# A nanobody against a bleomycin resistance protein

A proline in a loop of the bleomycin resistance protein from Deinococcus meets a cluster of aromatic side chains on the nanobody studied here. Beside that loop, a strand and a helix supply most of the remaining site. Every structure and outcome described is a computed prediction, and none is a measurement.

Target sequence: MTTDNLSHVPVTEWAPLVPELTVSDLARSLDIYTRLFGFTLNYTRPGFAYLSLGRVQWMLEQAQADGGWQTGPLERPFGRGINFQMVVPDLDALHDRLVDAGYRLFRPLSSETYMEGDTPHTQRQVLVQDPDGYLLRFTD

Starting nanobody: EVQLVESGGGLVQAGGSLRLSCVASGITLKNNLMAWYRQPPGNERDWVATIVQDSLYYADSVKGRFTVSRDNAKNTLYLQMNSLEPEDTATYYCWDNKNRIWGQGTLVTVSS

Here is the predicted structure of the unmutated complex.
Amino acid sequence: MTTDNLSHVPVTEWAPLVPELTVSDLARSLDIYTRLFGFTLNYTRPGFAYLSLGRVQWMLEQAQADGGWQTGPLERPFGRGINFQMVVPDLDALHDRLVDAGYRLFRPLSSETYMEGDTPHTQRQVLVQDPDGYLLRFTD
Amino acid sequence: EVQLVESGGGLVQAGGSLRLSCVASGITLKNNLMAWYRQPPGNERDWVATIVQDSLYYADSVKGRFTVSRDNAKNTLYLQMNSLEPEDTATYYCWDNKNRIWGQGTLVTVSS
Repeated sequence: MTTDNLSHVPVTEWAPLVPELTVSDLARSLDIYTRLFGFTLNYTRPGFAYLSLGRVQWMLEQAQADGGWQTGPLERPFGRGINFQMVVPDLDALHDRLVDAGYRLFRPLSSETYMEGDTPHTQRQVLVQDPDGYLLRFTD
Repeated sequence: EVQLVESGGGLVQAGGSLRLSCVASGITLKNNLMAWYRQPPGNERDWVATIVQDSLYYADSVKGRFTVSRDNAKNTLYLQMNSLEPEDTATYYCWDNKNRIWGQGTLVTVSS
């Protein structure tokens, strides 16, 4: 897998942080991320997909036998010890697509309140695991 | 042996159409993530279109003009190219992600 042609793709501005997730089956992940999670496929290379959803930019890379950039062996659920919080354009539409498809939710749509000093903040969220178990936290 | 063979390239006038084929042997294409890429002369290989299961995806530069499709009975991936422009001149390659295999390519030349 190579990223040596990224300067030729029609992405006008890279986000300051773009996670790249190693996935066991790019075909399945691409289907779920685009059809259910609502990502747009911006471009692909062999074994690799660049996606976006609103201001979120995301990369998926097919696991390779030589390990690629893996820091150690991968076992499901992938991404243990992390969740990815992302603000999405239409949380209700995303939630409804997941429910209509019967997609398992890690946490149902809910409101969470947390404090910043003495100031309360309320944030709606829905959590899912992707096909490899990466924990995604969609918010608005 | 897994093999992909592209065909259907050639010389065509701007505004014209071509249909590319990618015939697979040694594998079944059904449900595979497959893609068309193209390499313009003197340039890097660019994504054109992807099919996975029943979903179709296109690069912005070809959207509305190109259609990717798959015929499971013939074990063949197609790229229908309409309203061709000189910028579409390139060698077109078929890619099967499951087996990580390229075809040999088929040259498309679009004259102005």

Residues are numbered sequentially along each chain, without an antibody numbering scheme. In the starting model, the target's Pro46 lies against the nanobody's Tyr37, Trp95 and Trp102, while the nanobody's Trp47 covers the target strand from Leu41 to Tyr43. The binding loops CDR1 and CDR2 face the helix. Each variant makes one replacement in the running best, initially the starting nanobody, and is compared with it.

## 1. Leucine 33 to proline

Leu33, in CDR1, rests against Leu26, Ala27 and Leu30 of the target helix. Proline here is predicted to destabilize the complex greatly, and the variant is set aside.

No reliable binding arrangement emerges. Proline is shorter than leucine and restricts the backbone, so it may be unable to maintain the hydrophobic contact with the loops as they stand in this sequence.

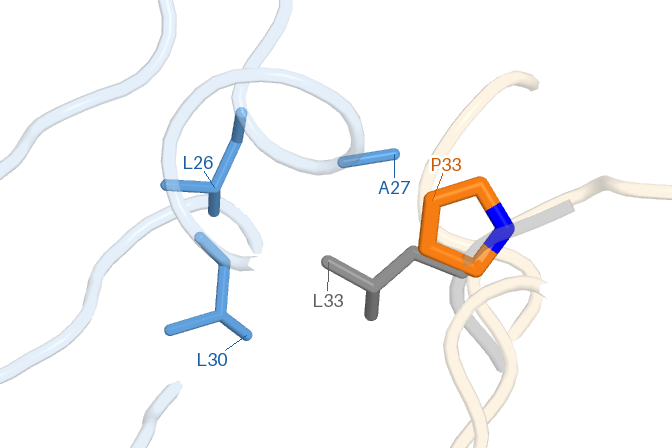
Leucine 33 to proline, overlaid on the earlier pose beside target Leu26, Ala27 and Leu30, with the old side chain gray, the new one orange and target residues blue. Only one of the repeated predictions is pictured each time, with dashes for its possible hydrogen bonds; a bond that most other predictions lack is treated as absent in the text.

## 2. Arginine 100 to threonine

From CDR3, Arg100 forms a hydrogen bond with the backbone of target Ala63. The predicted effect of threonine is negative, and arginine stays.

Thr100 makes no lasting contact with the target, and the nanobody's Asn97 also loses its hydrogen bond to the backbone of target Gly47. Those losses need not be the cause: giving up a long, positively charged side chain for a short, branched one could matter in itself.

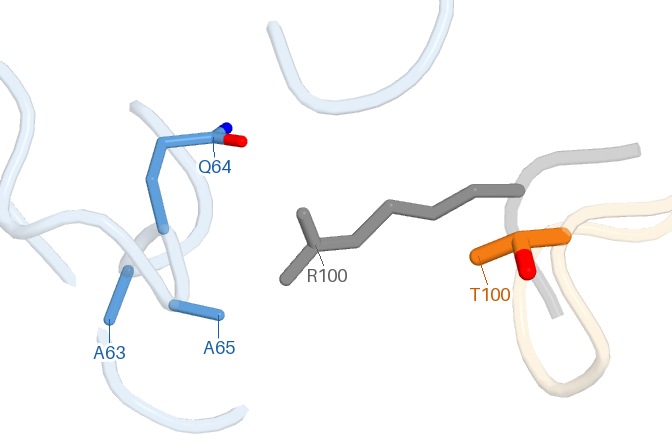
Arginine 100 to threonine, with target Ala63, Gln64 and Ala65.

## 3. Leucine 33 to glutamate

Leu33 covers the nonpolar patch formed by target Leu26, Ala27 and Leu30. This replacement is computed to be highly unfavorable and is dropped.

The model cannot place the variant with confidence. A carboxylate pressed against these side chains would shed water without gaining a polar partner, a likely source of the penalty.

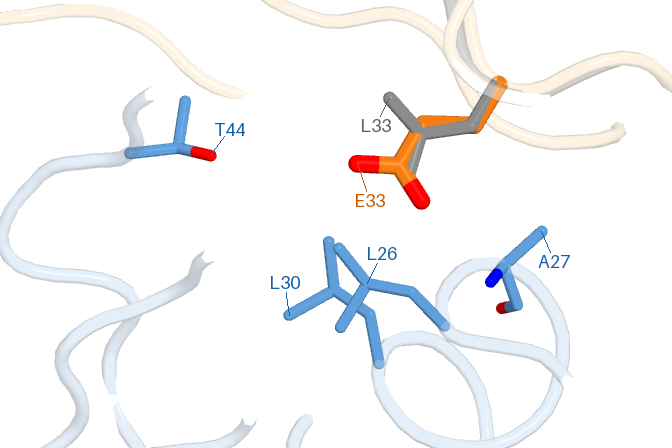
Leucine 33 to glutamate, overlaid on the earlier pose near target Leu26, Ala27, Leu30 and Thr44.

## 4. Arginine 100 to lysine

Lysine takes the place of the CDR3 arginine that bonds to the backbone of target Ala63. The predicted effect is neutral, so the running best is unchanged.

Like threonine, lysine holds no persistent target contact, and the bond from the nanobody's Asn97 to target Gly47 again disappears. The contacts therefore do not explain the difference between the two variants. Length or positive charge may count for more here than the hydrogen bond.

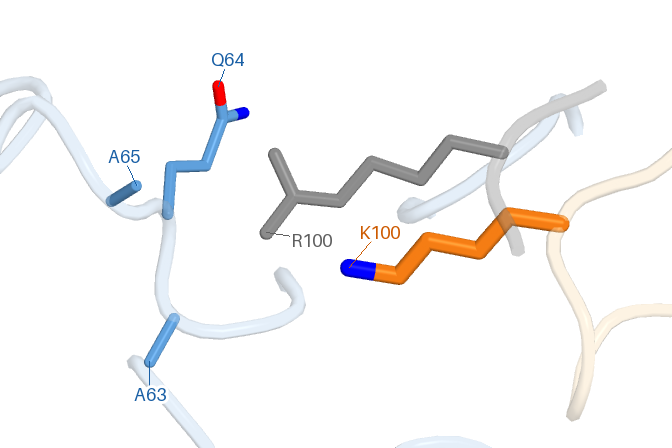
Arginine 100 to lysine, beside target Ala63, Gln64 and Ala65.

## 5. Tryptophan 95 to glutamate

Trp95, in CDR3, lies against target Pro46. A large destabilization of the complex is predicted, and tryptophan is retained.

The variant has no well-defined position on the target. An aromatic face suits a proline ring, offering broad contact and attracting its weakly polarized C–H groups. Glutamate probably both removes that surface and puts a charge inside the aromatic cluster.

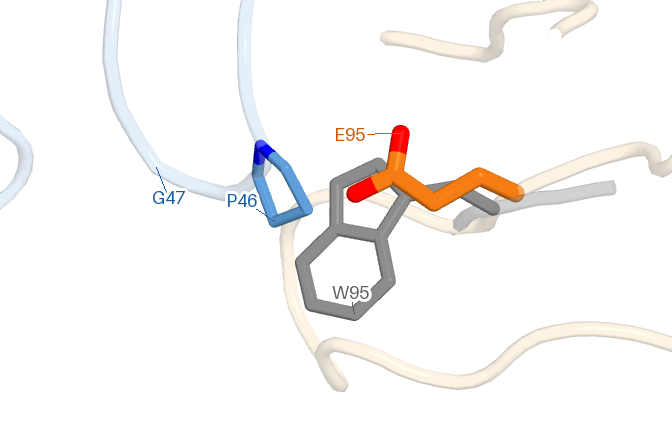
Tryptophan 95 to glutamate, with target Pro46 and Gly47.

## 6. Tyrosine 57 to glutamate

Tyr57, in CDR2, touches Thr34 of the target helix and Leu41 of the strand, and it forms a hydrogen bond with Thr34. The predicted effect is strongly negative, so tyrosine remains.

No dependable model of the complex results. Although glutamate can accept hydrogen bonds, it presumably cannot substitute for a broad ring spanning helix and strand.

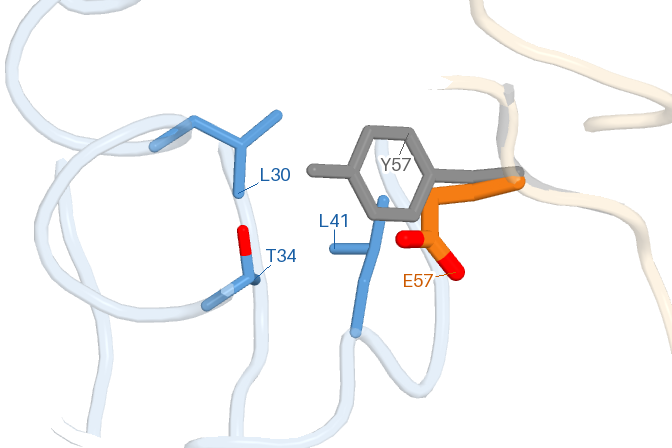
Tyrosine 57 to glutamate, overlaid on the earlier pose near target Leu30, Thr34 and Leu41.

## 7. Valine 52 to isoleucine

Val52 of CDR2 touches Ala27 on the target helix. Isoleucine is predicted to stabilize the complex, and this variant becomes the running best.

Ile52 contacts target Leu30 and Asp31 instead. It keeps valine's branching and adds a carbon, which plausibly lets it cover more of the helix. The gain comes even though the nanobody's Leu33 loses touch with target Leu26 and its Asn97 no longer bonds to target Gly47.

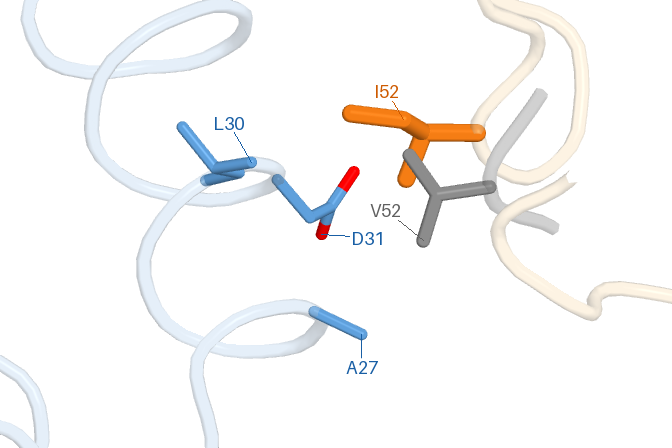
Valine 52 to isoleucine, against target Ala27, Leu30 and Asp31.

## 8. Tyrosine 57 to lysine

The ring of Tyr57 sits against the target's Thr34, Thr40 and Leu41 region, where helix meets strand. Lysine is computed to be very unfavorable and is not carried forward.

The placement of the nanobody becomes uncertain. Since opposite charges fare similarly here, the shared loss of the flat ring is a likelier explanation than the sign of the charge.

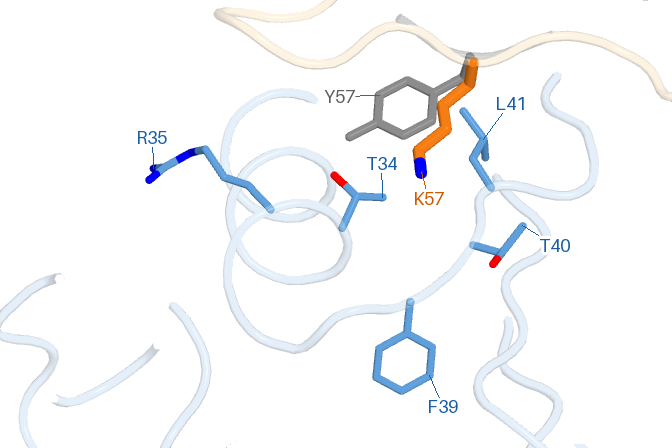
Tyrosine 57 to lysine, overlaid on the earlier pose beside target Thr34, Arg35, Phe39, Thr40 and Leu41.

## 9. Threonine 50 to isoleucine

Thr50, in CDR2, touches Leu41 on the target strand. The replacement is predicted to destabilize the complex severely, and threonine is kept.

No convincing bound arrangement is found. A hydrophobic side chain might seem a natural partner for leucine, but the space may be too tight for isoleucine, or the threonine hydroxyl may help support the nanobody's own structure.

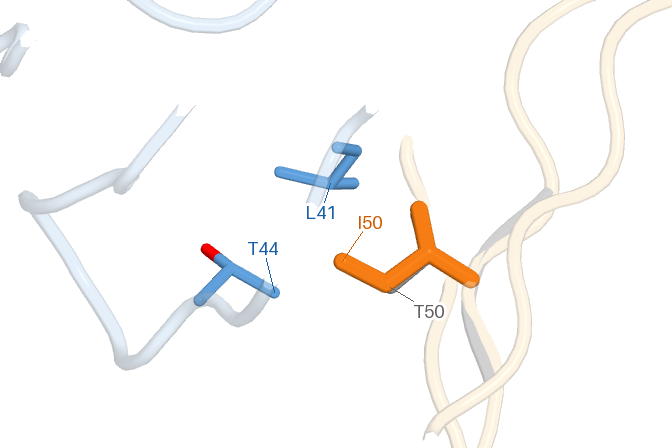
Threonine 50 to isoleucine, overlaid on the earlier pose near target Leu41 and Thr44.

## 10. Asparagine 97 to glutamate

In the running best, Asn97 of CDR3 only grazes target Ala27. The predicted effect of glutamate is positive, making this variant the running best, with Ile52 retained.

Glu97 forms a hydrogen bond with the backbone of target Gly47, restoring a link that asparagine had in the starting design. Its extra methylene probably supplies the reach, and its carboxylate is a good acceptor for a backbone NH.

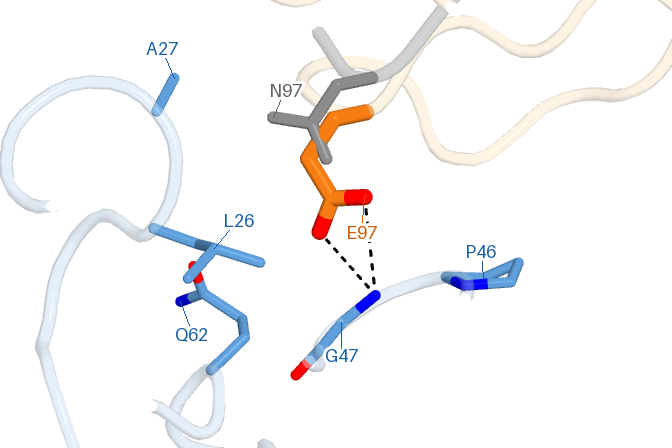
Asparagine 97 to glutamate, among target Leu26, Ala27, Pro46, Gly47 and Gln62.

## 11. Leucine 33 to proline, alongside Ile52 and Glu97

At this stage, Leu33 of CDR1 touches only Ala27 on the target. Proline is now computed to be favorable and joins Ile52 and Glu97 in the running best.

The nanobody shifts on the target, and Pro33 meets both Ala27 and Leu30. In CDR2, Thr50 gains contact with target Leu41, Gln53 with target Asp31, and Tyr57 with target Thr40. Meanwhile, framework Tyr37 loses its hydrogen bonds to the backbone of target Thr44 and Arg45, and framework Trp47 leaves target Leu41.

The compact ring may let CDR2 settle closer to the target. The same replacement was strongly unfavorable in variant 1, so its value evidently depends on Ile52, Glu97 or both; no variant separates these possibilities.

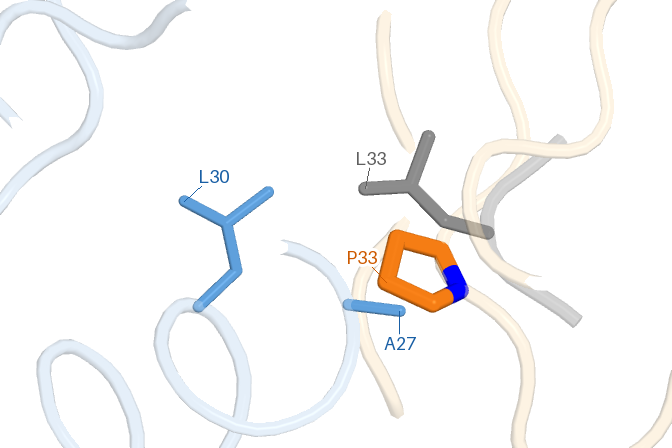
Leucine 33 to proline, facing target Ala27 and Leu30.

## 12. Glutamate 97 to aspartate

Glu97 now lies along target Leu26 and Ala27 while bonding to the backbone of Gly47. Shortening it has a large negative predicted effect, and glutamate stays.

Asp97 merely brushes target Leu26, Ala27 and Leu30 and lacks the backbone bond. The nanobody's Pro33 also loses target Leu30. With the charge unchanged, length seems decisive, consistent with glutamate's advantage over the similarly short asparagine.

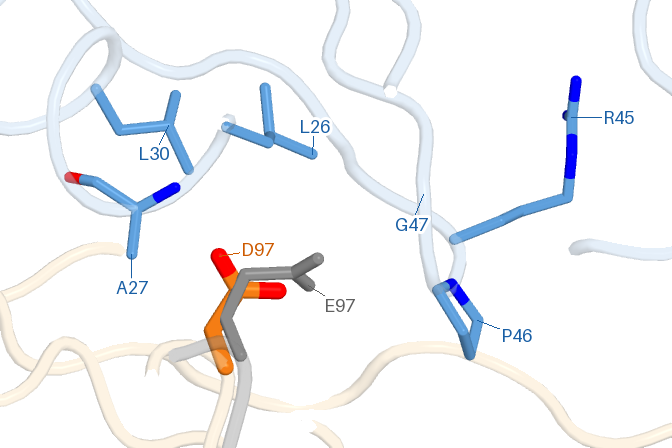
Glutamate 97 to aspartate, with target Leu26, Ala27, Leu30 and the stretch from Arg45 to Gly47.

## 13. Lysine 98 to arginine

Lys98, in CDR3, forms a salt bridge with target Asp25 and touches target Ala27. Arginine is computed to be strongly unfavorable, so lysine is retained.

The nanobody adopts a different pose, in which Arg98 pairs with the target's Asp100. The broader guanidinium group may fit poorly at the original site, although the new contacts do not establish why the pose changes. Preserving a charge does not guarantee preserving its partner.

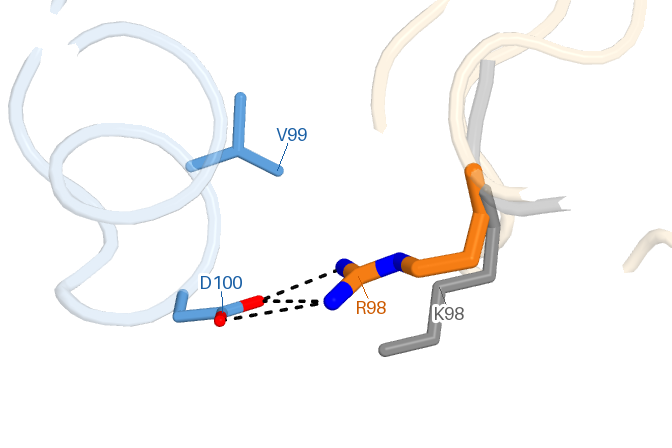
Lysine 98 to arginine, with the earlier nanobody overlaid on the new pose near target Val99 and Asp100.

## 14. Tyrosine 57 to phenylalanine

In the running best, Tyr57 contacts target Thr34, Thr40 and Leu41 without a hydrogen bond. Predicted stability is essentially unchanged, and the running best keeps tyrosine.

Phe57 holds the same contacts, while the nanobody's Trp47 picks up target Leu41 and its Ile52 picks up target Asp31. The hydroxyl appears dispensable in this setting, which points to the ring as the useful part.

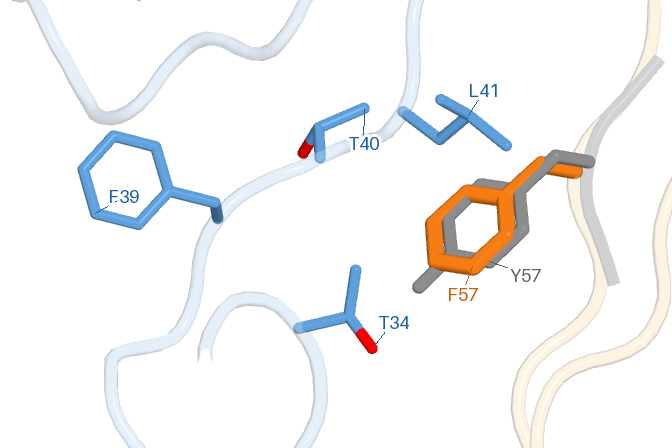
Tyrosine 57 to phenylalanine, beside target Thr34, Phe39, Thr40 and Leu41.

## 15. Tyrosine 57 to methionine

Methionine replaces the CDR2 ring that spans target Thr34, Thr40 and Leu41. The complex is predicted to be greatly destabilized, and the variant is discarded.

The modelled binding position is unreliable. Hydrophobic character alone thus seems insufficient: of the replacements tried here, only phenylalanine, which preserves a rigid, flat surface, matches tyrosine.

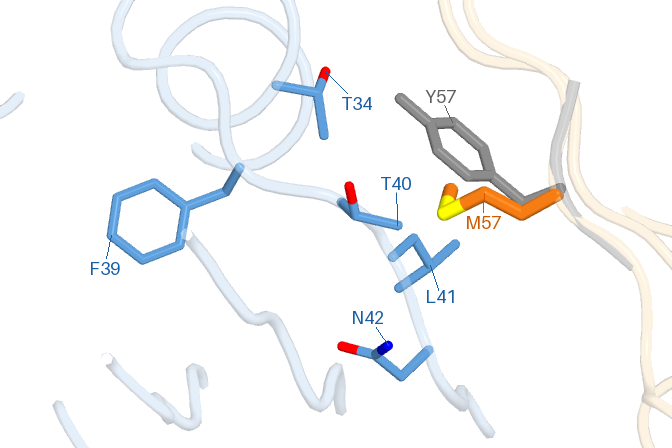
Tyrosine 57 to methionine, overlaid on the earlier pose near target Thr34 and Phe39 through Asn42.

## 16. Glutamine 53 to glycine

Gln53 of CDR2 rests against target Asp31 and forms a hydrogen bond with it. Removing the side chain is computed to make no appreciable difference, and glutamine remains in the running best.

Gly53 has no sustained contact with the target. The lost bond may be worth little because water can satisfy both partners about as well as they satisfy each other.

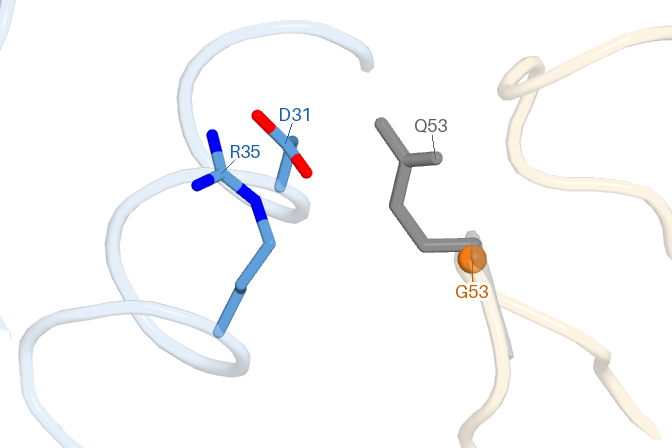
Glutamine 53 to glycine, with target Asp31 and Arg35.

## 17. Threonine 50 to leucine

Thr50 in CDR2 lies against target Leu41. The predicted effect of leucine is negative, so threonine stays.

Leu50 still touches target Leu41. The nanobody's Trp47 gains contact with that residue and its Ile52 with target Asp31, while its Gln53 no longer rests against Asp31. These exchanges do not clearly account for the decline. Both leucine and isoleucine add bulk and remove a hydroxyl, and either change could be responsible.

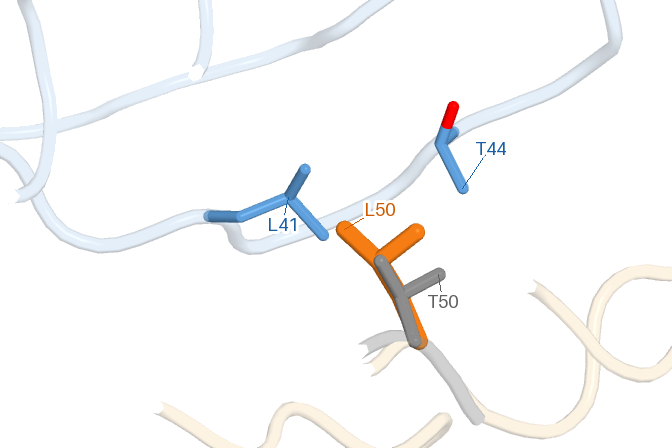
Threonine 50 to leucine, near target Leu41 and Thr44.

## What this target wants from a binder

The best design overall is variant 11, which carries Pro33, Ile52 and Glu97. Its predicted improvement over the start is large, and its interface is modelled with confidence.

Final nanobody: EVQLVESGGGLVQAGGSLRLSCVASGITLKNNPMAWYRQPPGNERDWVATIIQDSLYYADSVKGRFTVSRDNAKNTLYLQMNSLEPEDTATYYCWDEKNRIWGQGTLVTVSS

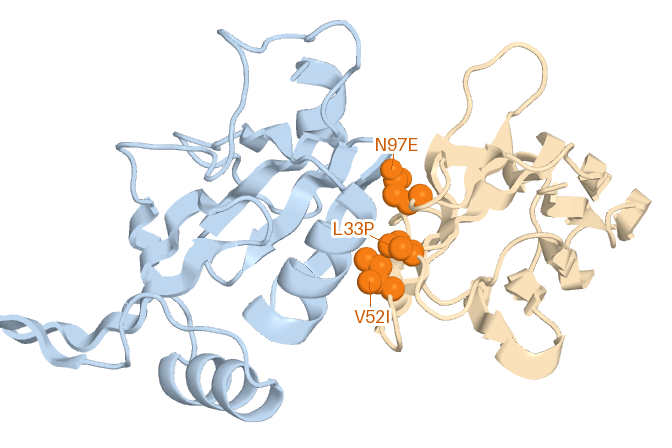
The final complex, with the target pale blue, the nanobody pale orange and the side chains that differ from the start shown as orange spheres.

The predictions favor aromatic surfaces against the target's loop and strand. The nanobody's Trp95 meets target Pro46, assisted by Tyr37 and Trp102, while its Trp47 covers target Asn42 to Thr44; these framework residues were not varied. Nanobody position 57 calls for tyrosine or phenylalanine against target Thr34, Thr40 and Leu41, and position 50 does best with the small, polar threonine.

Along the target helix, the models favor nonpolar side chains around Ala27 and Leu30: isoleucine at nanobody position 52 and proline at 33, the latter favorable only once Ile52 and Glu97 are present. In CDR3, they favor glutamate at 97, long enough to reach the backbone of target Gly47, and lysine at 98, paired with target Asp25. Nanobody position 100 accepts arginine or lysine better than threonine, and the side chain at 53 appears optional.

The predictions argue against glutamate at nanobody positions 33 and 95, a nonaromatic residue at 57, and larger aliphatic side chains at 50. They also caution against seemingly conservative exchanges in CDR3, where aspartate at 97 and arginine at 98 keep the charge but lose the modelled fit.